Designing a minibinder against DsrE

An aspartate in a surface loop marks one side of the binding site on the target, the sulfur reduction protein DsrE from Bacteroidota. The binder is a helical protein of 94 residues. Every structure and outcome here is a computed prediction, and none has been tested by experiment.

Target sequence: MGMVIYSNDVETVWNAFRLANYSKNQGDTVQVFLLGKGVEVDLLVNDNKDLKQQVDAFLEKGGEIQGCGTCLKSRKNDQPQVCTFSSLADLYTIIRKNKIVLTF

Starting binder sequence: NNHWAALEQGVAALPAQARVQFRQLWRNFGPLVGFRTEEELLRYLGSEERIREFRDAAIARLAEIARETGDEEAARFQQSVARNHAKNLIRLLQ

This is the structural model for those sequences.
């Protein structure tokens, strides 16, 4: 399962990670990519305890979160805490290699 | 307790937050500095001193790239990334 998150709406992102955690518990591989405003998830976790809990649970389950490097740089985020700097090539791979890709 | 021993056991043995910081260093700076695999870098980063050496090597290589390309702003941003993630990894392993 691929998840492209490009929203910075707290409720939307919270539900995306709730589904990601549920899906990992069902045995799915879940690849999360943060695009555009979605790279702001890295900062939203600092002010949103329920969101932080879901993101931390995803990471603890061995989940990886990739973030658009250009989008992070344009926001001057030089130390993302929950994601790694990634590229459109990485996003393209997620889209092509997953049977189902959801956007949030 | 500290988590330095986890570096010898593999990436999956790291606490999740330290794993994020380590993978950041690998993805953005590992090949740049001359490491061929994630495991090679993991074995190298066995101490604060080794992490600082890696950070400084990345900073130096980014300065060389900036001279070749003329893009000083990109280099400064990536040097800040290297410094911040090295610092965070050290903090999370203590």
């Amino acid at each position: 399962m691929g998840m492209v998150i490009y929203s910075n709406d707290v409720e939307t992102v919270w539900n995306a990670f709730r589904l990601a955690n549920y899906s990992k518990n069902q045995g799915d591989t879940v690849q999360v990519f943060l695009l555009g405003k979605g790279v702001e998830v890295d900062l939203l976790v600092n002010d949103n305890k329920d969101l932080k809990q879901q993101v931390d649970a995803f990471l603890e389950k061995g989940g990886e979160i990739q973030g658009c490097g250009t989008c992070l740089k344009s926001r001057k985020n030089d130390q993302p805490q929950v994601c790694t700097f990634s590229s459109l090539a990485d996003l393209y791979t997620i889209i092509r290699k997953n049977k189902i890709v959801l956007t949030f | 307790n500290n988590h330095w021993a986890a570096l010898e056991q593999g990436v999956a043995a790291l606490p999740a937050q330290a794993r994020v910081q380590f993978r950041q260093l690998w993805r953005n700076f590992g090949p740049l500095v001359g490491f061929r695999t994630e495991e090679e870098l993991l074995r190298y980063l066995g101490s604060e001193e080794r992490i600082r050496e890696f950070r400084d090597a990345a900073i130096a290589r980014l300065a060389e790239i900036a001279r070749e390309t003329g893009d000083e702003e990109a280099a400064r941003f990536q040097q800040s990334v290297a410094r911040n993630h090295a610092k965070n990894l050290i903090r999370l392993l203590q």

That aspartate, target Asp78, faces binder helix 5, while binder helix 2 lies across target Leu59, Glu64 and Thr84. Each mutant is made from the current lead, the best binder so far, and compared with it. The starting design is the first lead.

What does V81A do, shortening a helix 5 valine that rests against target Asp78 and Phe85? Result: The modelled interaction gets much weaker, and the binder has no reliable placement. The lost methyl groups probably help fill the space beside the target's aromatic ring.

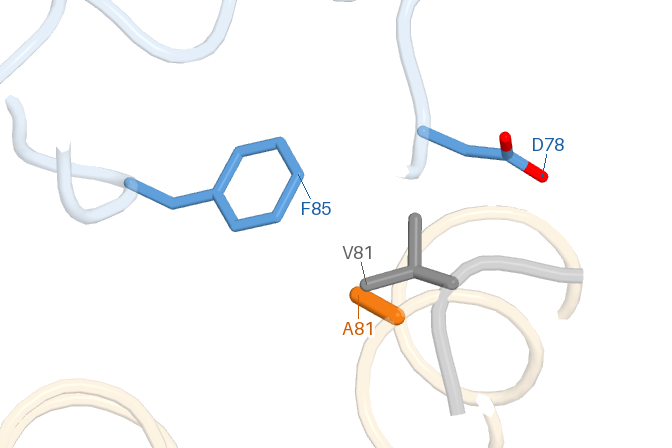
V81A beside target Asp78 and Phe85, with the old side chain gray, the new one orange and target residues blue. Throughout, dashed lines are the polar contacts of just the one model drawn; the text follows the consensus of the predictions, so the two can differ.

Binder Arg27, on helix 2, lies against target Thr84. How does R27W fare? Result: The predicted interaction is far weaker, with no dependable binding position. A bulky, rigid ring may fit poorly where a flexible, charged chain sits.

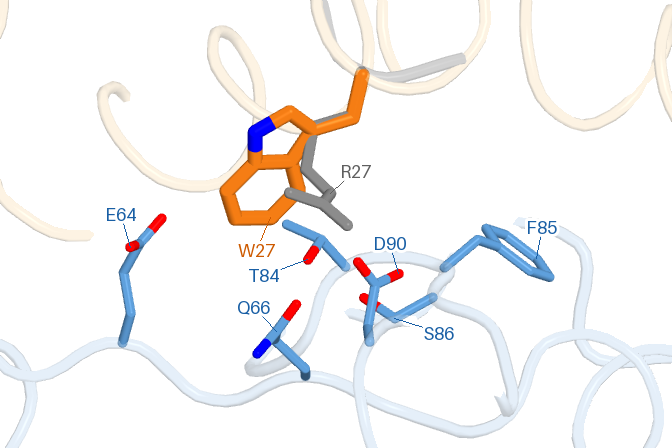
R27W laid onto the lead's pose, near target Glu64, Gln66 and Thr84.

What follows from S80R, at a helix 5 serine that touches and hydrogen bonds to target Asp78? Result: Modelled strength is about the same, and the lead stays. Binder Arg80 forms a salt bridge with that aspartate, apparently trading one adequate polar contact for another.

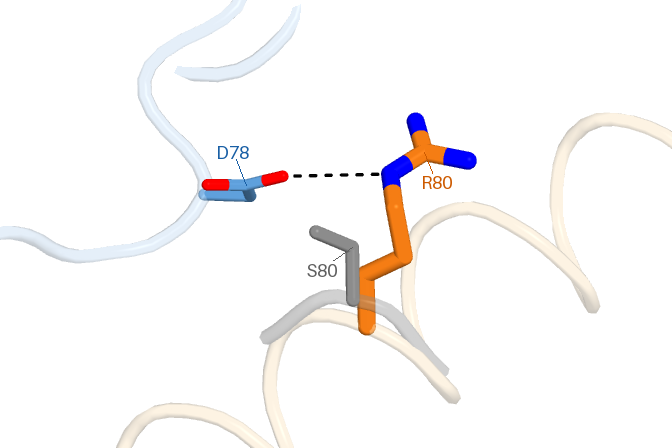
S80R beside target Asp78.

Binder Ala16, on helix 2, nestles against target Leu59 and Glu60. What happens with A16N? Result: The modelled interaction weakens sharply, leaving the binder's position uncertain. A larger, polar side chain probably suits the leucine's surface less well than a methyl group does.

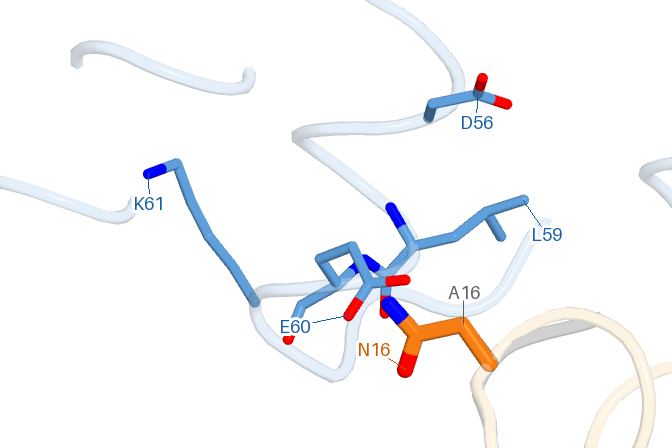
A16N laid onto the lead's pose, near target Asp56, Leu59 and Glu60.

How does S80A compare, replacing the binder serine that hydrogen bonds to target Asp78? Result: This mutant has a much weaker predicted interaction and no trustworthy placement. Since arginine is tolerated here, the aspartate seems to need a hydrogen bond donor, which alanine's side chain lacks.

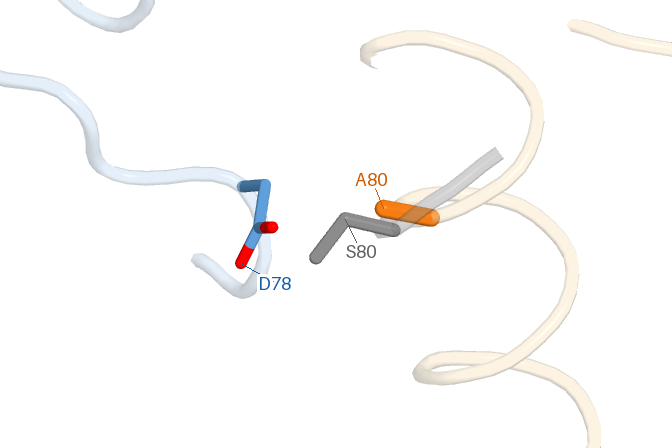
S80A beside target Asp78.

Binder Arg52, on helix 4, makes no lasting contact with the target. What does R52K change? Result: The modelled interaction holds level, and the mutation is not kept. The lysine also finds no steady partner, which likely explains the tie, although binder Arg27 loses its packing against target Thr84.

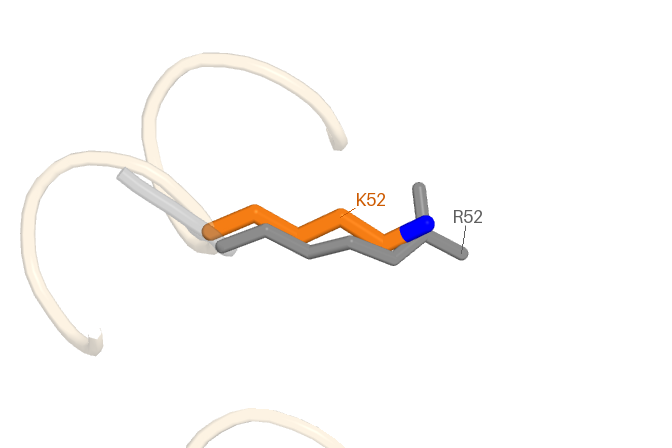
R52K, with no target residue close enough to draw.

What about V81M, lengthening the binder side chain that meets target Asp78 and Phe85? Result: The predicted interaction gets weaker, and the docking is uncertain. Methionine is still hydrophobic, but may lack the compact shape this space favors.

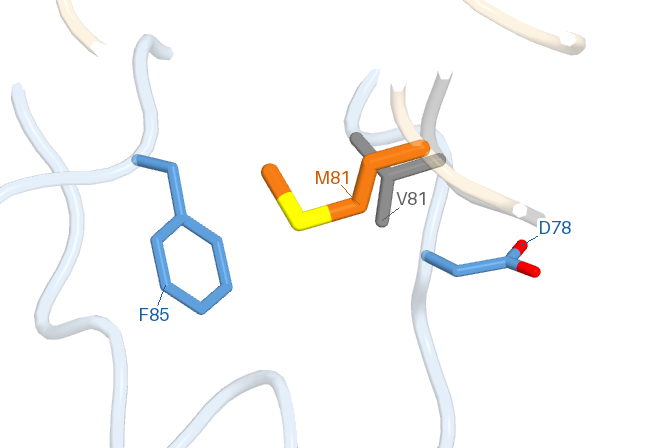
V81M beside target Asp78 and Phe85.

Binder Arg19, on helix 2, hydrogen bonds to the backbone of target Leu59. How does R19Q perform? Result: Modelled strength falls steeply, and no convincing complex emerges. Glutamine can donate hydrogen bonds but may be too short to make this one.

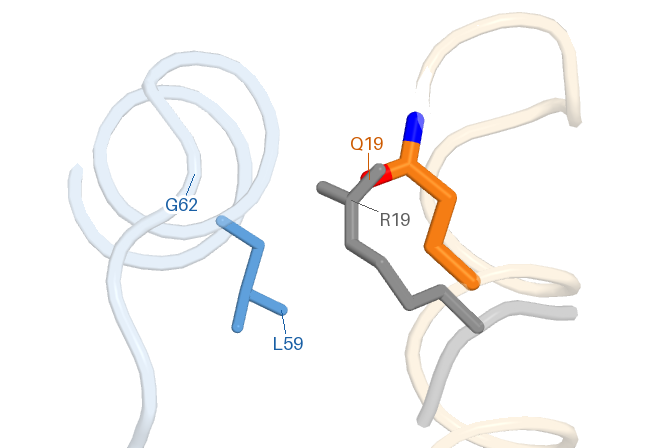
R19Q near target Leu59 and Gly62.

What does R27Y do at the binder arginine lying against target Thr84? Result: The modelled interaction gets weaker, with no clear binding position. Together with the tryptophan mutant, this suggests that aromatic rings fit poorly here.

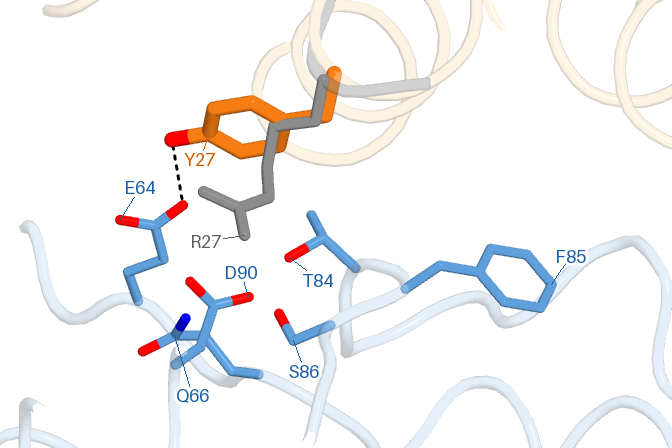
R27Y near target Glu64, Gln66 and Thr84.

How does V81Y fare, putting a ring where the binder's valine touches target Asp78 and Phe85? Result: The predicted interaction is much weaker, and the binder cannot be placed with confidence. Smaller, longer and bulkier replacements all lose, which points to a close fit around valine.

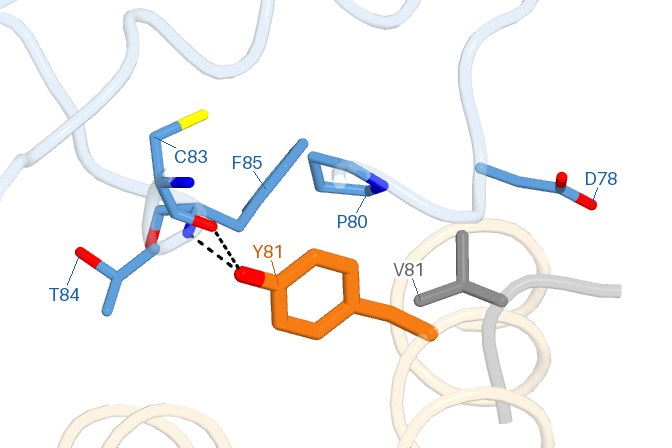
V81Y among target Asp78, Pro80 and Phe85.

What comes of R19K, which keeps the charge of the binder arginine bonded to target Leu59's backbone? Result: A far weaker modelled interaction follows, without a reliable pose. Charge alone seems insufficient, so arginine's reach and its flat guanidinium group probably matter.

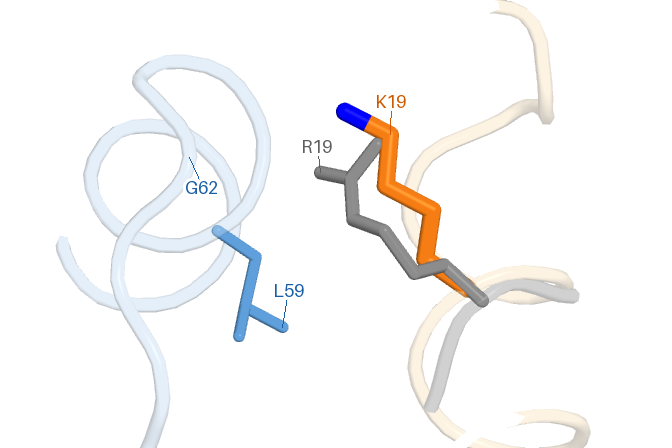
R19K near target Leu59 and Gly62.

Binder Gln17, on helix 2, only grazes target Asp56. What is the effect of Q17E? Result: The predicted interaction weakens greatly, and the arrangement of the chains is uncertain. Repulsion between the new glutamate and that aspartate is a likely cause.

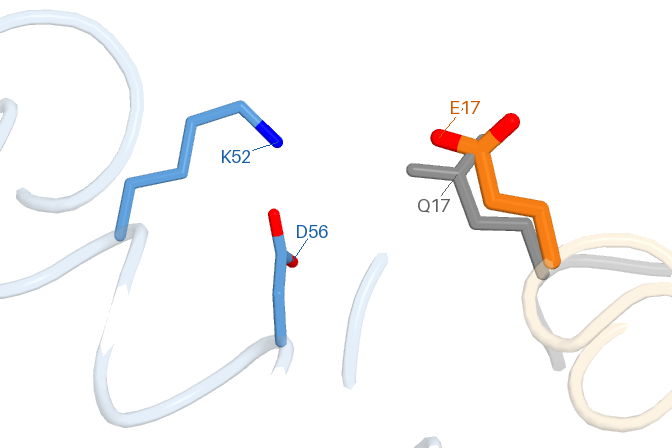
Q17E near target Lys52 and Asp56.

Binder Asn28, on helix 2, just brushes target Phe85. How does N28M compare? Result: The modelled interaction gets much stronger, and this mutant becomes the current lead. Binder Met28 has no steady target contact, while binder Arg27 shifts from packing against target Thr84 to hydrogen bonding with it. These contacts do not readily explain so large a gain.

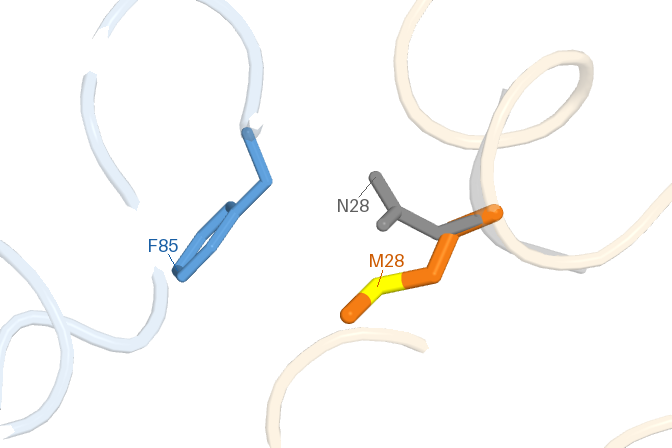
N28M near target Phe85.

Binder Arg27 now has a salt bridge to target Glu64 and a hydrogen bond to target Thr84. What does R27L do? Result: Predicted strength hardly moves, so arginine stays. The leucine rests against the threonine, and binder Arg19 gains contacts with target Gly62 and the Gly63 backbone, perhaps offsetting the lost polar bonds.

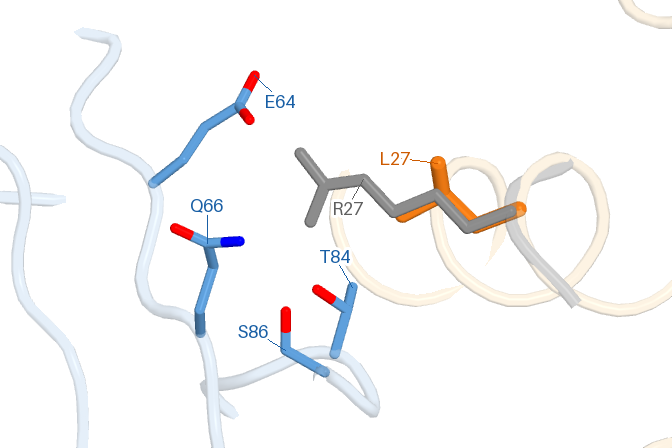
R27L near target Glu64, Gln66 and Thr84.

What happens with Q17R, at the binder glutamine that lightly touches target Asp56? Result: The modelled interaction gets stronger, and Q17R joins N28M in the current lead. Binder Arg17 forms a salt bridge with target Asp56 and lies against target Val82, while binder Gln21 gains a hydrogen bond to target Pro80's backbone. Given the loss with glutamate, pairing with the aspartate seems to outweigh the nearby positive charge of target Lys52.

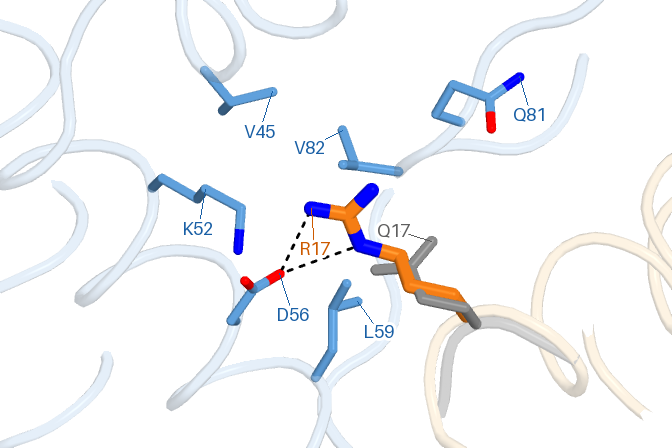
Q17R among target Lys52, Asp56 and Val82.

How does A16H perform, at the binder alanine tucked against target Leu59 and Glu60? Result: The predicted interaction gets weaker, so alanine stays. Histidine keeps both neighbors and adds a hydrogen bond to target Asp56, so the contacts alone do not explain the loss. As with asparagine, extra size or polarity may carry a cost.

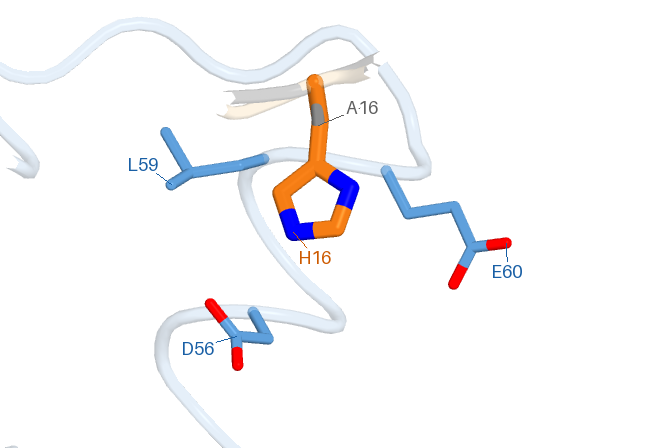
A16H beside target Asp56, Leu59 and Glu60.

Binder Gln24, on helix 2, lies over target Thr84 and Phe85 and hydrogen bonds to the latter's backbone. What does Q24N change? Result: The modelled interaction is essentially unchanged, and glutamine is retained. Asparagine still touches the threonine and bonds to the backbones of target Cys83 and Phe85. That may balance the contacts lost between binder Val20 and target Leu59, and between binder Arg27 and target Thr84.

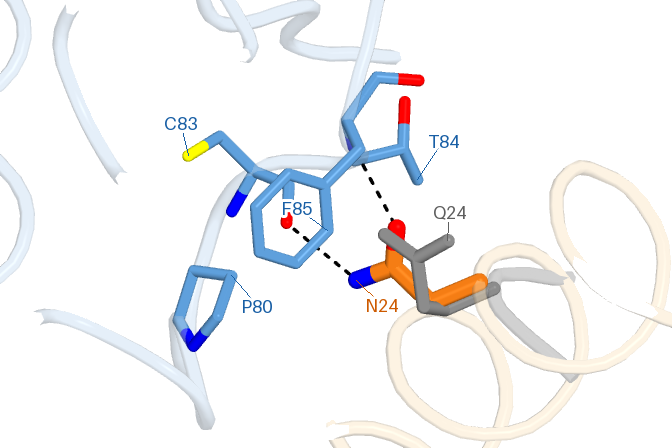
Q24N beside target Cys83, Thr84 and Phe85.

Binder Gln21, on helix 2, hydrogen bonds to the backbone of target Pro80. What follows from Q21H? Result: The predicted interaction gets stronger, and the mutation is kept. Histidine instead hydrogen bonds to target Gln81 and rests against it, so its ring probably helps by combining a polar bond with packing.

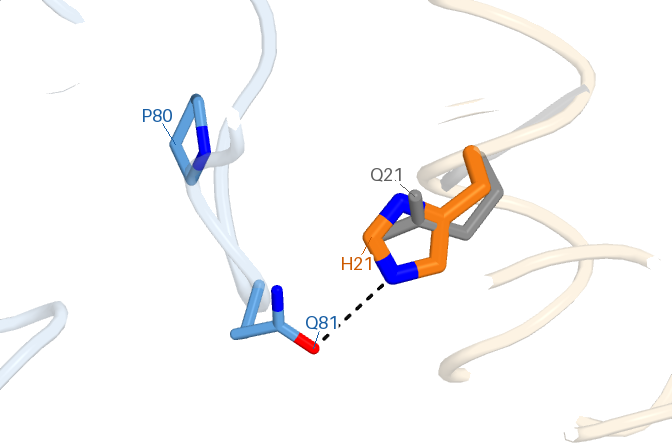
Q21H beside target Pro80 and Gln81.

The best design of the series is Q17R/Q21H/N28M, with a confidently predicted interface and a modelled interaction far stronger than that of the start.

Final binder sequence: NNHWAALEQGVAALPARARVHFRQLWRMFGPLVGFRTEEELLRYLGSEERIREFRDAAIARLAEIARETGDEEAARFQQSVARNHAKNLIRLLQ

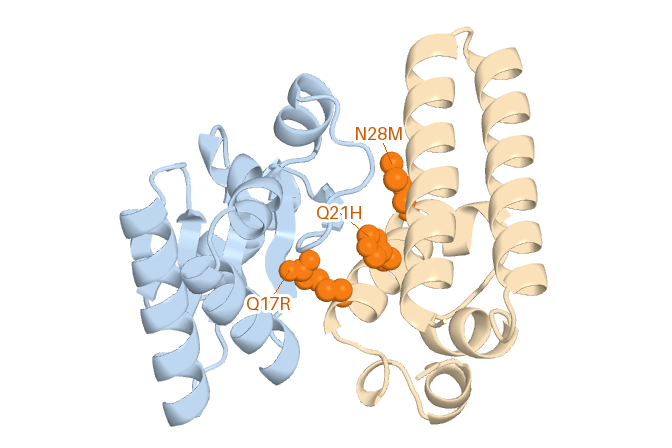
The final complex, with the target pale blue, the binder pale orange and the side chains of Q17R/Q21H/N28M as orange spheres.

The predictions favor a binder that meets DsrE through helices 2 and 5. On binder helix 2, they favor a small Ala16 against target Leu59, Arg17 paired with target Asp56, Arg19 reaching the target backbone, and His21 against target Gln81. Binder position 24 accepts either amide, position 27 accepts arginine or leucine in the Met28 background, and Met28 itself is favored for unclear reasons. Binder Val20 supplies hydrophobic packing and binder Arg23 pairs with target Glu64, though neither is varied here.

On binder helix 5, the predictions favor compact Val81 against target Phe85, and a donor such as serine or arginine at position 80 for target Asp78. Binder Phe77, Asn84, His85 and Asn88 also contact the target loop around that aspartate, but are not varied. The binder changes to avoid, on these predictions, are larger polar residues at 16, negative charge at 17, glutamine or lysine at 19, aromatic rings at 27, loss of the donor at 80, and side chains smaller or larger than valine at 81.